Substitutions in a minibinder against the Lj965 prophage Cro-repressor

The target is the Lj965 prophage Cro-repressor from Enterococcaceae, possibly a single domain of it: MYQVNLELIKERRKTKGYSLKKMSDLMGFNDKAKYYRRETGEYNFKPEELPYLAKLLDIPLAKIFTHKVSKIETFDKERRNTK

The starting design is a 94-residue minibinder: SEAAVKRAIKALREMVEELAGMVRDKSAEKLFKKLQKLLKKLVKLLKKYAAYKKAQGGGKDEDEPDPNPEETKKIMELLERFAVVEQKIIEKAQ

Structure prediction before any mutation:
């Protein structure tokens, strides 16, 4: 199962100076909360949203995914937080 | 939505075009041919996905669950495979 690197997306959005509203507008959402809920992980980005998102933020598509084999960072955070 | 799918396809095609300029040797050429095959599969699945959502009356609200989760999973897996091949081409070009 894939995971999206939400921290990278958030940091790159901020670096480019894009507001949550701007991101929603660029992504074609009718509400800034829709982009926000995706960036925080409350909702998943849909597959058709990821390639354009990567282009908007100038992120290689490979960096967007935290692959199942390379989910070490997420796994480590989860193990640390259980204690 | 159909608009989001069209943007995704355009973005993927642009990524392939950008990588074409980075292909310098025979092993990178093999990876690039694999990338082109993955792009064709992705385009077909994304169009099918959009048509299916339209036929079900879905796709009007970006927050609605996907009506065919197995198809969503297949598209995500292909995107991951595309991304892995993309990264390998970038690494060869240094």

Binder helix 1 lies across target Glu48, Pro51, Tyr52 and Lys55, with helix 2 also reaching Glu48. An acidic binder loop faces target Lys34, Arg37, Arg38 and Lys46, and helix 3 covers a largely nonpolar patch formed by target Tyr2, Pro47, Leu50, Leu61, Ala62 and Phe65. All structures and binding changes described here are computed, not measured.

The first round combines M76D, E80Q and E86M. Binder Met76 rests on target Pro47, Leu50 and Phe65, Glu80 on Tyr2 and Phe65, while Glu86 only grazes Leu61 and Ala62. The variant is predicted to bind no differently, so the starting design remains the current lead. Gln80 keeps the aromatic contacts, Met86 brushes Leu61, and Asp76 scarcely reaches Pro47. The contacts do not explain why losing the methionine's packing is tolerated.

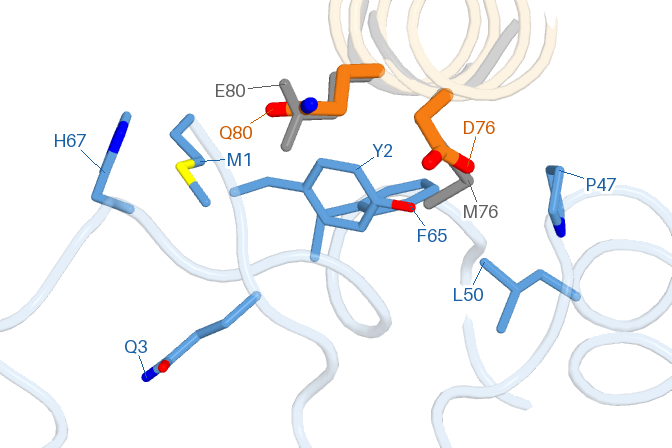
Binder E80Q and M76D near target Tyr2, Pro47, Leu50 and Phe65, with old side chains gray, new ones orange and target residues blue. Dashes in these pictures mark polar contacts in a single prediction; a bond that most other predictions lack is treated as absent in the text.

Next come A8Y, D63E and Q87M. Binder Ala8 sits against target Glu48 and Pro51, Gln87 meets Ala62, and Asp63 touches Lys34 and Tyr43 while pairing with Arg37 and Arg38. According to the prediction, this variant binds worse than the lead. Tyr8 trades Pro51 for target Glu49 and Tyr52, Glu63 loses Lys34 and Arg38, and Met87 hardly touches Ala62. Either crowding under helix 1 or poorer charge pairing could be responsible.

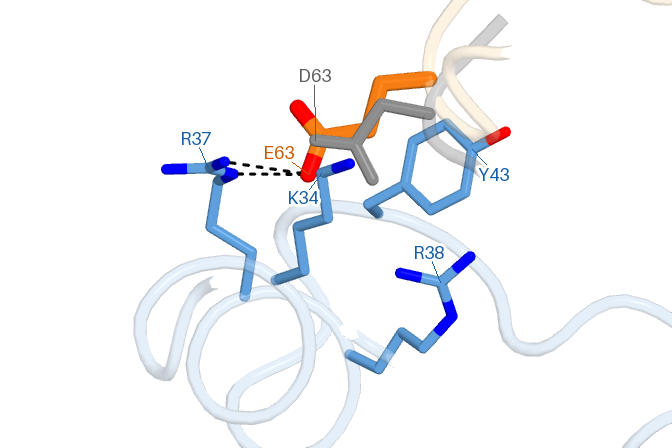
Binder D63E beside target Lys34, Arg37, Arg38 and Tyr43.

The following round makes E62I, T72S and E80M. Binder Glu62 touches target Phe29, forms a salt bridge with Lys34 and hydrogen-bonds through its backbone to Arg38. Thr72 meets target Pro47, and Glu80 lies on Tyr2 and Phe65. Predicted affinity rises, and all three are carried forward in a new lead. Ile62 gives up the polar bonds and nestles against Phe29 and Lys34, Ser72 eases away from Pro47, and Met80 keeps both aromatic partners. Binder Leu79 also gains target Pro51, and Glu86 settles onto Pro60 and Leu61. Replacing carboxylates with nonpolar groups beside aromatic rings plausibly helps, though no single substitution can be credited.

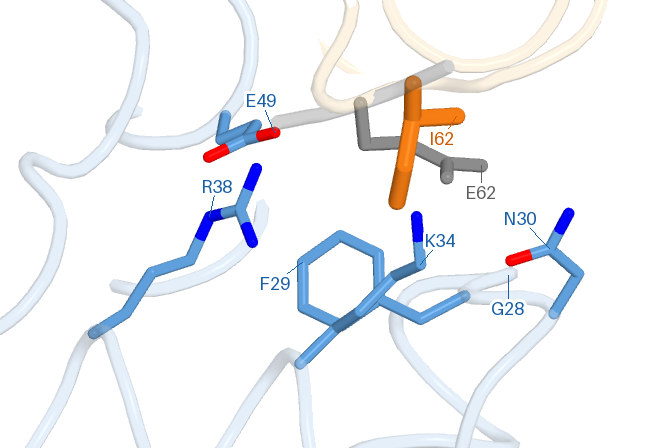
Binder E62I near target Phe29, Lys34 and Arg38.

M15Q, A83L and E86N are then tried together. Binder Met15 spans target Pro51, Lys55 and Leu61, and Ala83 faces Leu61, Ala62 and Phe65. Glu86 lies on target Pro60 and Leu61 and hydrogen-bonds to the backbone of Leu61 and Ala62. The variant is expected to bind less tightly than the lead. Leu83 keeps the same neighbors, but Gln15 has no lasting contact and Asn86 only skims Ala62. Lost packing around target Leu61 may contribute, as may the added bulk at 83.

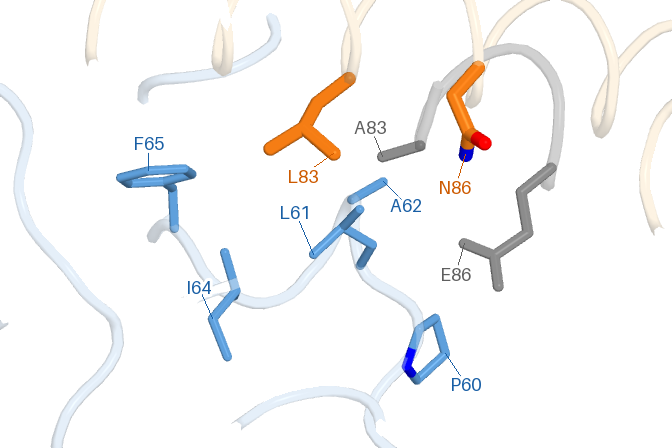
Binder A83L and E86N near target Pro60, Leu61, Ala62 and Phe65.

The next set is R7Y, L12H and E86I. Binder Arg7 hydrogen-bonds to the target Met27 backbone and leans on Tyr52, Leu12 touches Pro51, and Glu86 holds the stretch from Pro60 to Ala62. Relative to the lead, the model suggests weaker binding. The pose shifts, with Tyr7 on target Pro51, Tyr52 and Lys55, His12 reaching Leu61, and Ile86 keeping only Ala62. Binder Ala8 and Ala11 both lose contacts, so the new rings may be unseating helix 1.

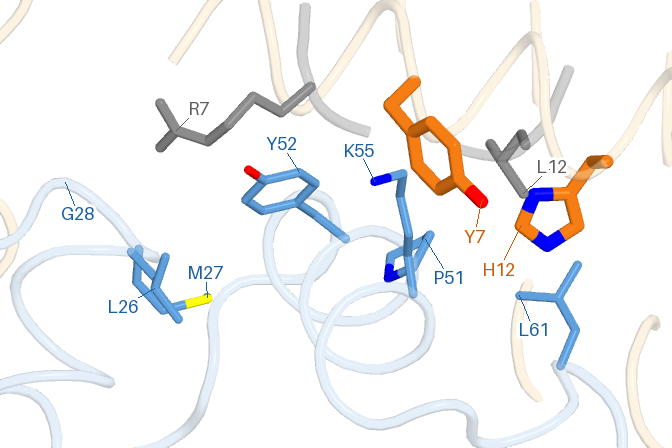
Binder R7Y and L12H near target Met27, Pro51, Tyr52, Lys55 and Leu61.

A83L is now tested alone, enlarging the binder methyl group that faces target Leu61, Ala62 and Phe65. With it, the binder is predicted to fall far below the lead. Leucine touches the same residues, but binder Leu79 loses target Pro47 and Pro51, and Glu86 loses Pro60. Alanine probably fills the available space already, so leucine props helix 3 away. Why the earlier combination containing A83L suffered less is unclear.

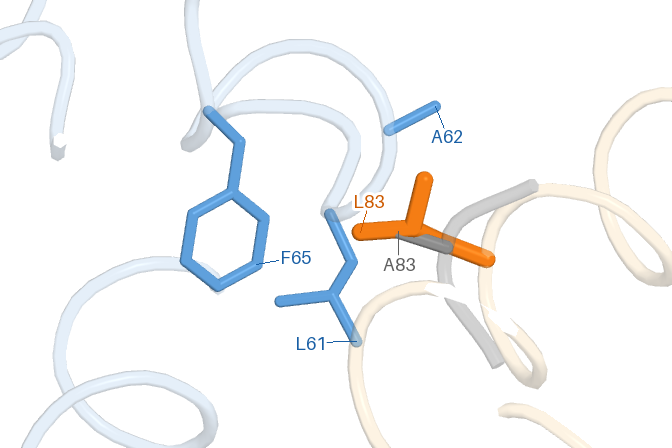
Binder A83L against target Leu61, Ala62 and Phe65.

A4L changes a binder residue that only grazes target Glu48. The modelled interface binds about as well as before, and the lead stays. Leu4 reaches target Glu49 and Tyr52, while binder Arg7 loses its hydrogen bond to Met27. The gain and the loss may cancel.

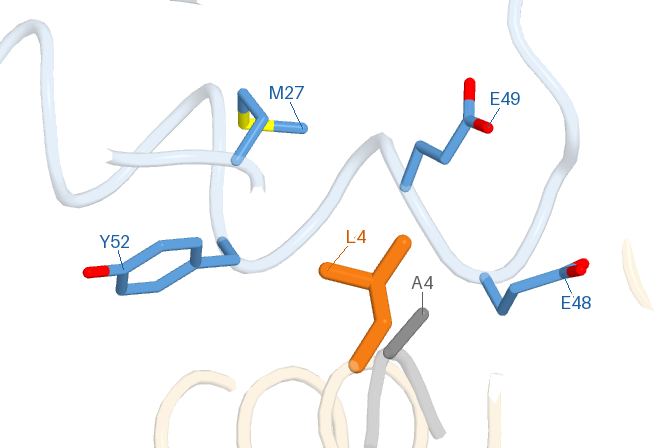
Binder A4L near target Met27, Glu48, Glu49 and Tyr52.

R7G removes the binder side chain that reaches the target Met27 backbone and Tyr52. The prediction is that it binds worse than the lead. Gly7 makes only glancing contact with Tyr52, and nothing else in the interface changes. Lost coverage of this edge is the likely cost, and glycine may also loosen the helix.

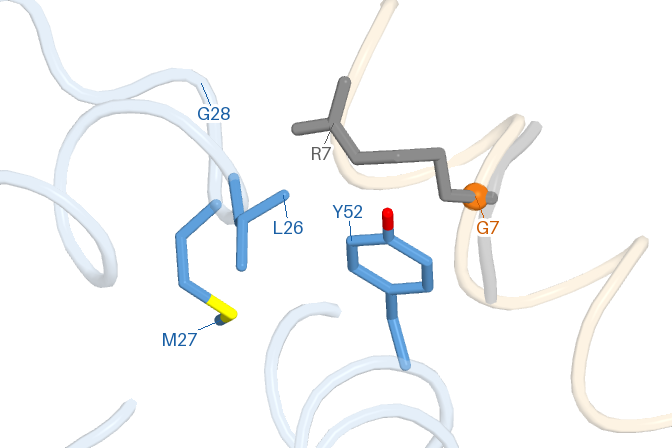
Binder R7G near target Met27 and Tyr52.

A11S, Y49H and D61Q follow. Binder Ala11 touches target Pro51 and Lys55, Tyr49 rests on Glu48, and Asp61 pairs with Lys34. Computed affinity is essentially flat, leaving the lead unchanged. Ser11 is small enough to keep both contacts, whereas His49 nearly lets go of Glu48 and Gln61 finds no stable partner. The contacts given up appear to be peripheral.

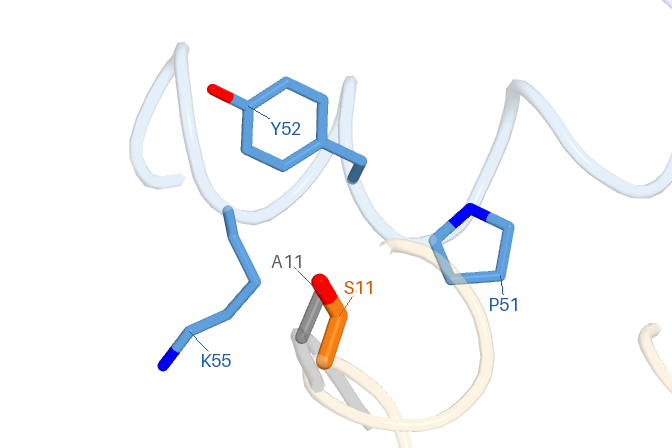
Binder A11S beside target Pro51, Tyr52 and Lys55.

Another round brings R7S, M15W and M76W. Binder Arg7 engages target Met27 and Tyr52, Met15 covers Pro51, Lys55 and Leu61, and Met76 now touches Tyr2, Pro47, Leu50 and Phe65. This variant is expected to bind much less tightly than the lead. Ser7 keeps only Tyr52, while Trp15 adds target Ala54 and Trp76 adds Val4. Binder Leu79, however, loses target Phe65, and Glu86 loses Pro60 and Leu61. The large rings may gain local contact at the expense of the overall fit.

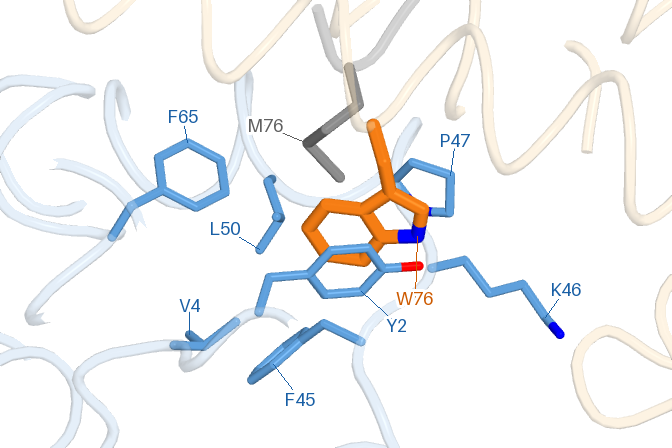
Binder M76W among target Tyr2, Val4, Pro47, Leu50 and Phe65.

A8I, M15V and E86F alter binder residues that touch target Glu48 and Pro51, the surface from Pro51 to Leu61, and Pro60 to Ala62, respectively. Binding is predicted to be far worse than for the lead. The binder can no longer be placed reliably, so there are no contacts to interpret. Two beta-branched residues in helix 1 could disturb its fit, but that is conjecture.

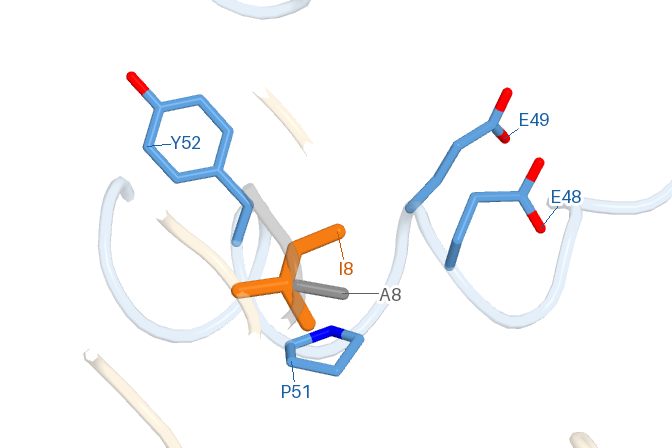
Binder A8I with target Glu48, Glu49, Pro51 and Tyr52.

L12I swaps the binder leucine beside target Pro51 for its isomer. With this substitution, the binder should track the lead closely in the model, and it is not kept. Ile12 preserves the Pro51 contact, suggesting that either aliphatic shape serves.

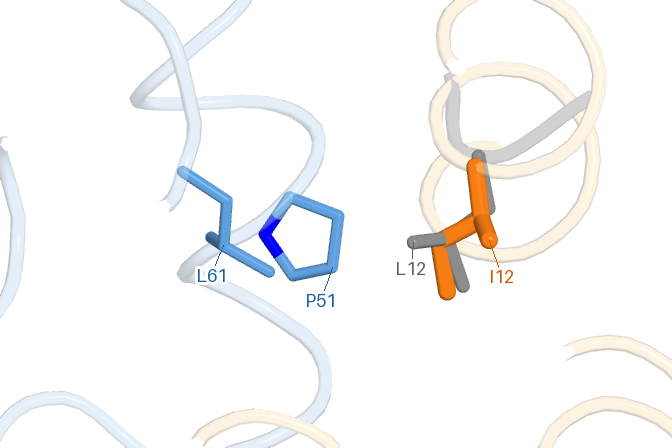
Binder L12I near target Pro51 and Leu61.

R7E reverses the charge of the binder residue contacting target Met27 and Tyr52. The predicted interface binds worse. Glu7 still touches Tyr52 but cannot donate a hydrogen bond to a backbone carbonyl, and the distant binder Glu86 loses much of its hold on Pro60 to Ala62. A shorter, acidic side chain seems a poor match for this edge.

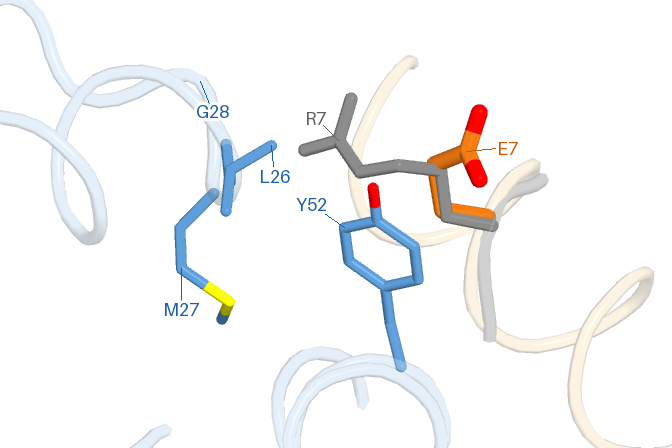
Binder R7E near target Met27, Gly28 and Tyr52.

M15I, I62Q and E86L come next. Binder Met15 lies on target Pro51, Lys55 and Leu61, Ile62 on Phe29 and Lys34, and Glu86 on Pro60 to Ala62. According to the prediction, binding matches the lead, which stays. Ile15 loses regular contact and Leu86 just brushes Leu61. Gln62 keeps its packing and adds hydrogen bonds to target Lys34 and the Gly28 backbone, plus one from its own backbone to Arg38. Gains in the loop may offset losses in the helices.

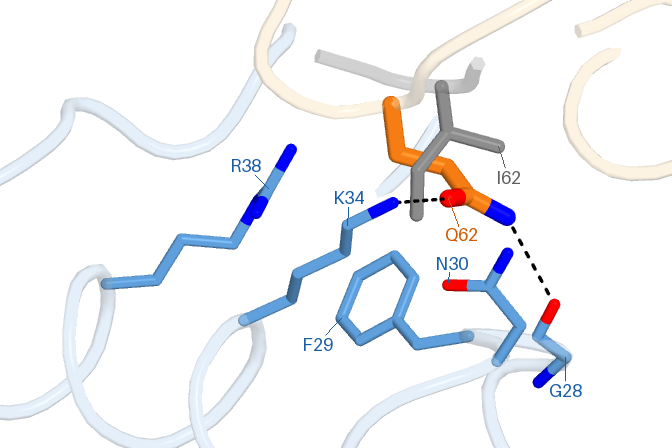
Binder I62Q near target Gly28, Phe29, Lys34 and Arg38.

V5Y enlarges a binder residue touching target Glu48. Predicted affinity holds level, so it is not adopted. Tyr5 still meets Glu48, but binder Tyr49 and Lys53 lose their contacts with it. The ring probably just displaces other partners of the same glutamate.

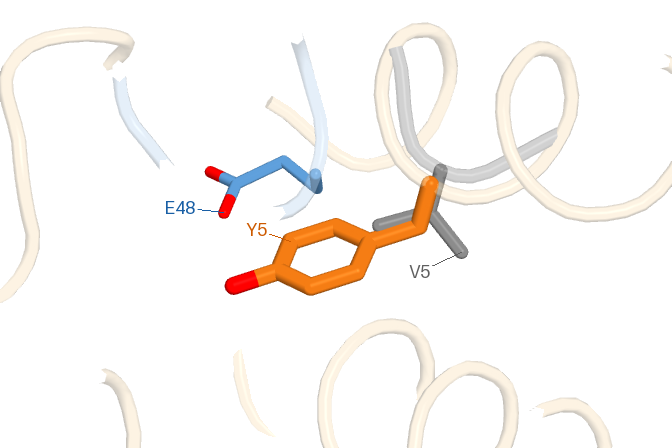
Binder V5Y beside target Glu48.

A8Y, M15Q and Y49H are now combined. Binder Ala8 and Tyr49 both touch target Glu48, and Ala8 and Met15 both touch Pro51. The variant is expected to bind far less tightly than the lead. Tyr8 again moves to target Glu49 and Tyr52, Gln15 disengages, and His49 scarcely reaches Glu48. Binder Val5, Arg7 and Ala11 also lose contacts, consistent with helix 1 being pushed off Pro51.

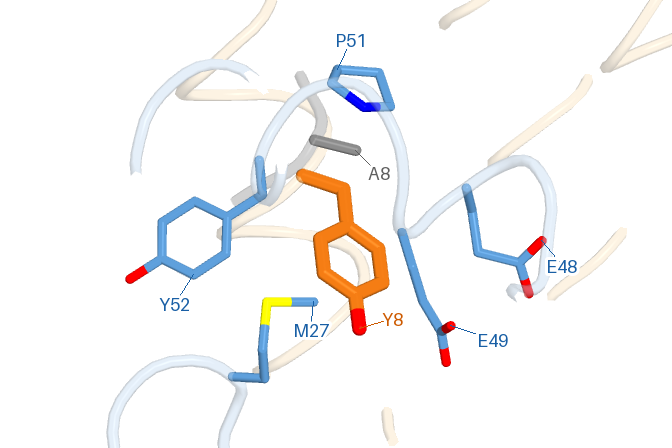
Binder A8Y near target Glu48, Glu49, Pro51 and Tyr52.

R7W, I62L and E86Y replace the binder residues facing target Met27 and Tyr52, Phe29 and Lys34, and Pro60 to Ala62. Relative to the lead, modelled binding is about the same, and none is kept. Trp7 covers target Met27, Gly28 and Tyr52, Leu62 retains its packing and adds backbone hydrogen bonds to Arg38 and Lys46, and Tyr86 makes no persistent contact. Tryptophan may stand in for arginine by covering the same edge, although the loop could be compensating.

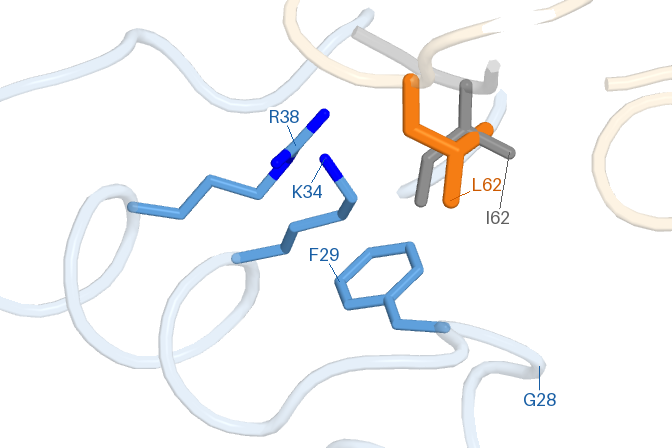
Binder I62L near target Phe29, Lys34 and Arg38.

Y49W, D61W and M76V change binder residues touching target Glu48, Lys34, and the patch of Tyr2, Pro47, Leu50 and Phe65, respectively. Together they are predicted to underperform the lead. Trp49 hydrogen-bonds to Glu48, Trp61 exchanges its salt bridge for a backbone bond to target Lys46, and Val76 falls short of Leu50. Binder Met15, Ala83 and Glu86 also lose packing. That wider loosening may be the cause, since Asp76 lost Leu50 earlier without a net predicted penalty.

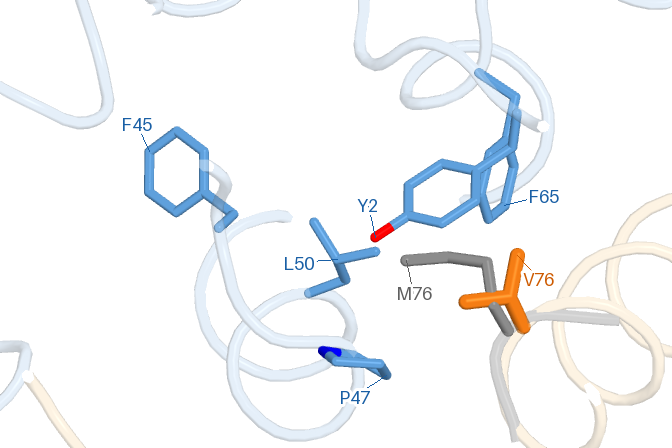
Binder M76V near target Tyr2, Pro47, Leu50 and Phe65.

I62P changes the binder loop residue lying against target Phe29 and Lys34. The predicted interface binds better, and this becomes the current lead. Pro62 keeps both contacts and regains the backbone hydrogen bond to target Arg38. That bond also appeared in variants that did not improve, so it is unlikely to be the whole explanation. Proline probably also restrains the loop in a shape suited to binding.

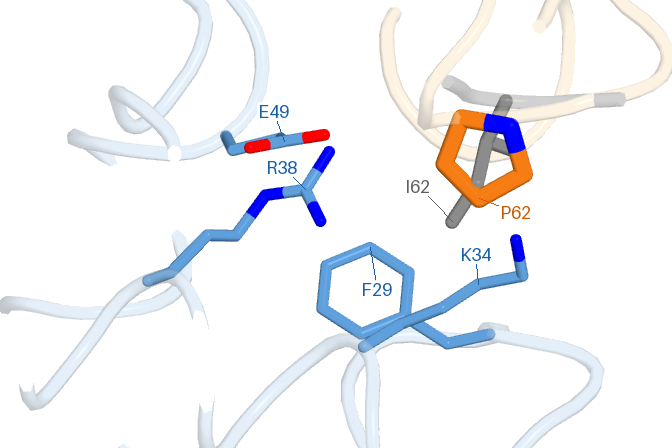
Binder I62P near target Phe29, Lys34 and Arg38.

The best design overall carries E62P, T72S and E80M, has a confidently modelled interface, and is predicted to bind better than the start: SEAAVKRAIKALREMVEELAGMVRDKSAEKLFKKLQKLLKKLVKLLKKYAAYKKAQGGGKDPDEPDPNPEESKKIMELLMRFAVVEQKIIEKAQ

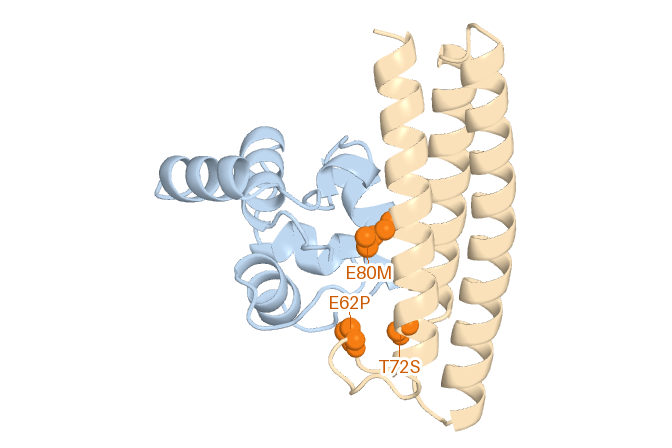
The final complex, with the target pale blue, the binder pale orange and side chains that differ from the start as orange spheres.

The predictions favor a binder whose helices lie close against the target's nonpolar surface. On helix 3, binder Met76, Leu79, Met80 and Phe82 cover the patch around target Pro47, Leu61 and Phe65, with a small residue at 83, where leucine alone is very costly. Glu86 contacts the target backbone, though some combinations tolerate its loss. On helix 1, the predictions favor small residues at 8 and 11, an aliphatic one at 12 and methionine at 15 around target Pro51, although the evidence for 8, 11 and 15 comes only from combined substitutions. Position 7 appears to need reach toward target Met27 and Tyr52, supplied by arginine or perhaps tryptophan, and fares poorly with glycine or glutamate.

In the loop, the favored arrangement is proline at 62 against target Phe29, with Asp63 retained to pair with Lys34, Arg37 and Arg38. Larger residues at binder positions 4 and 5 bring no predicted gain. The main thing to avoid is added bulk where the helices already sit close, because a side chain that makes more contacts of its own can cost its neighbors theirs.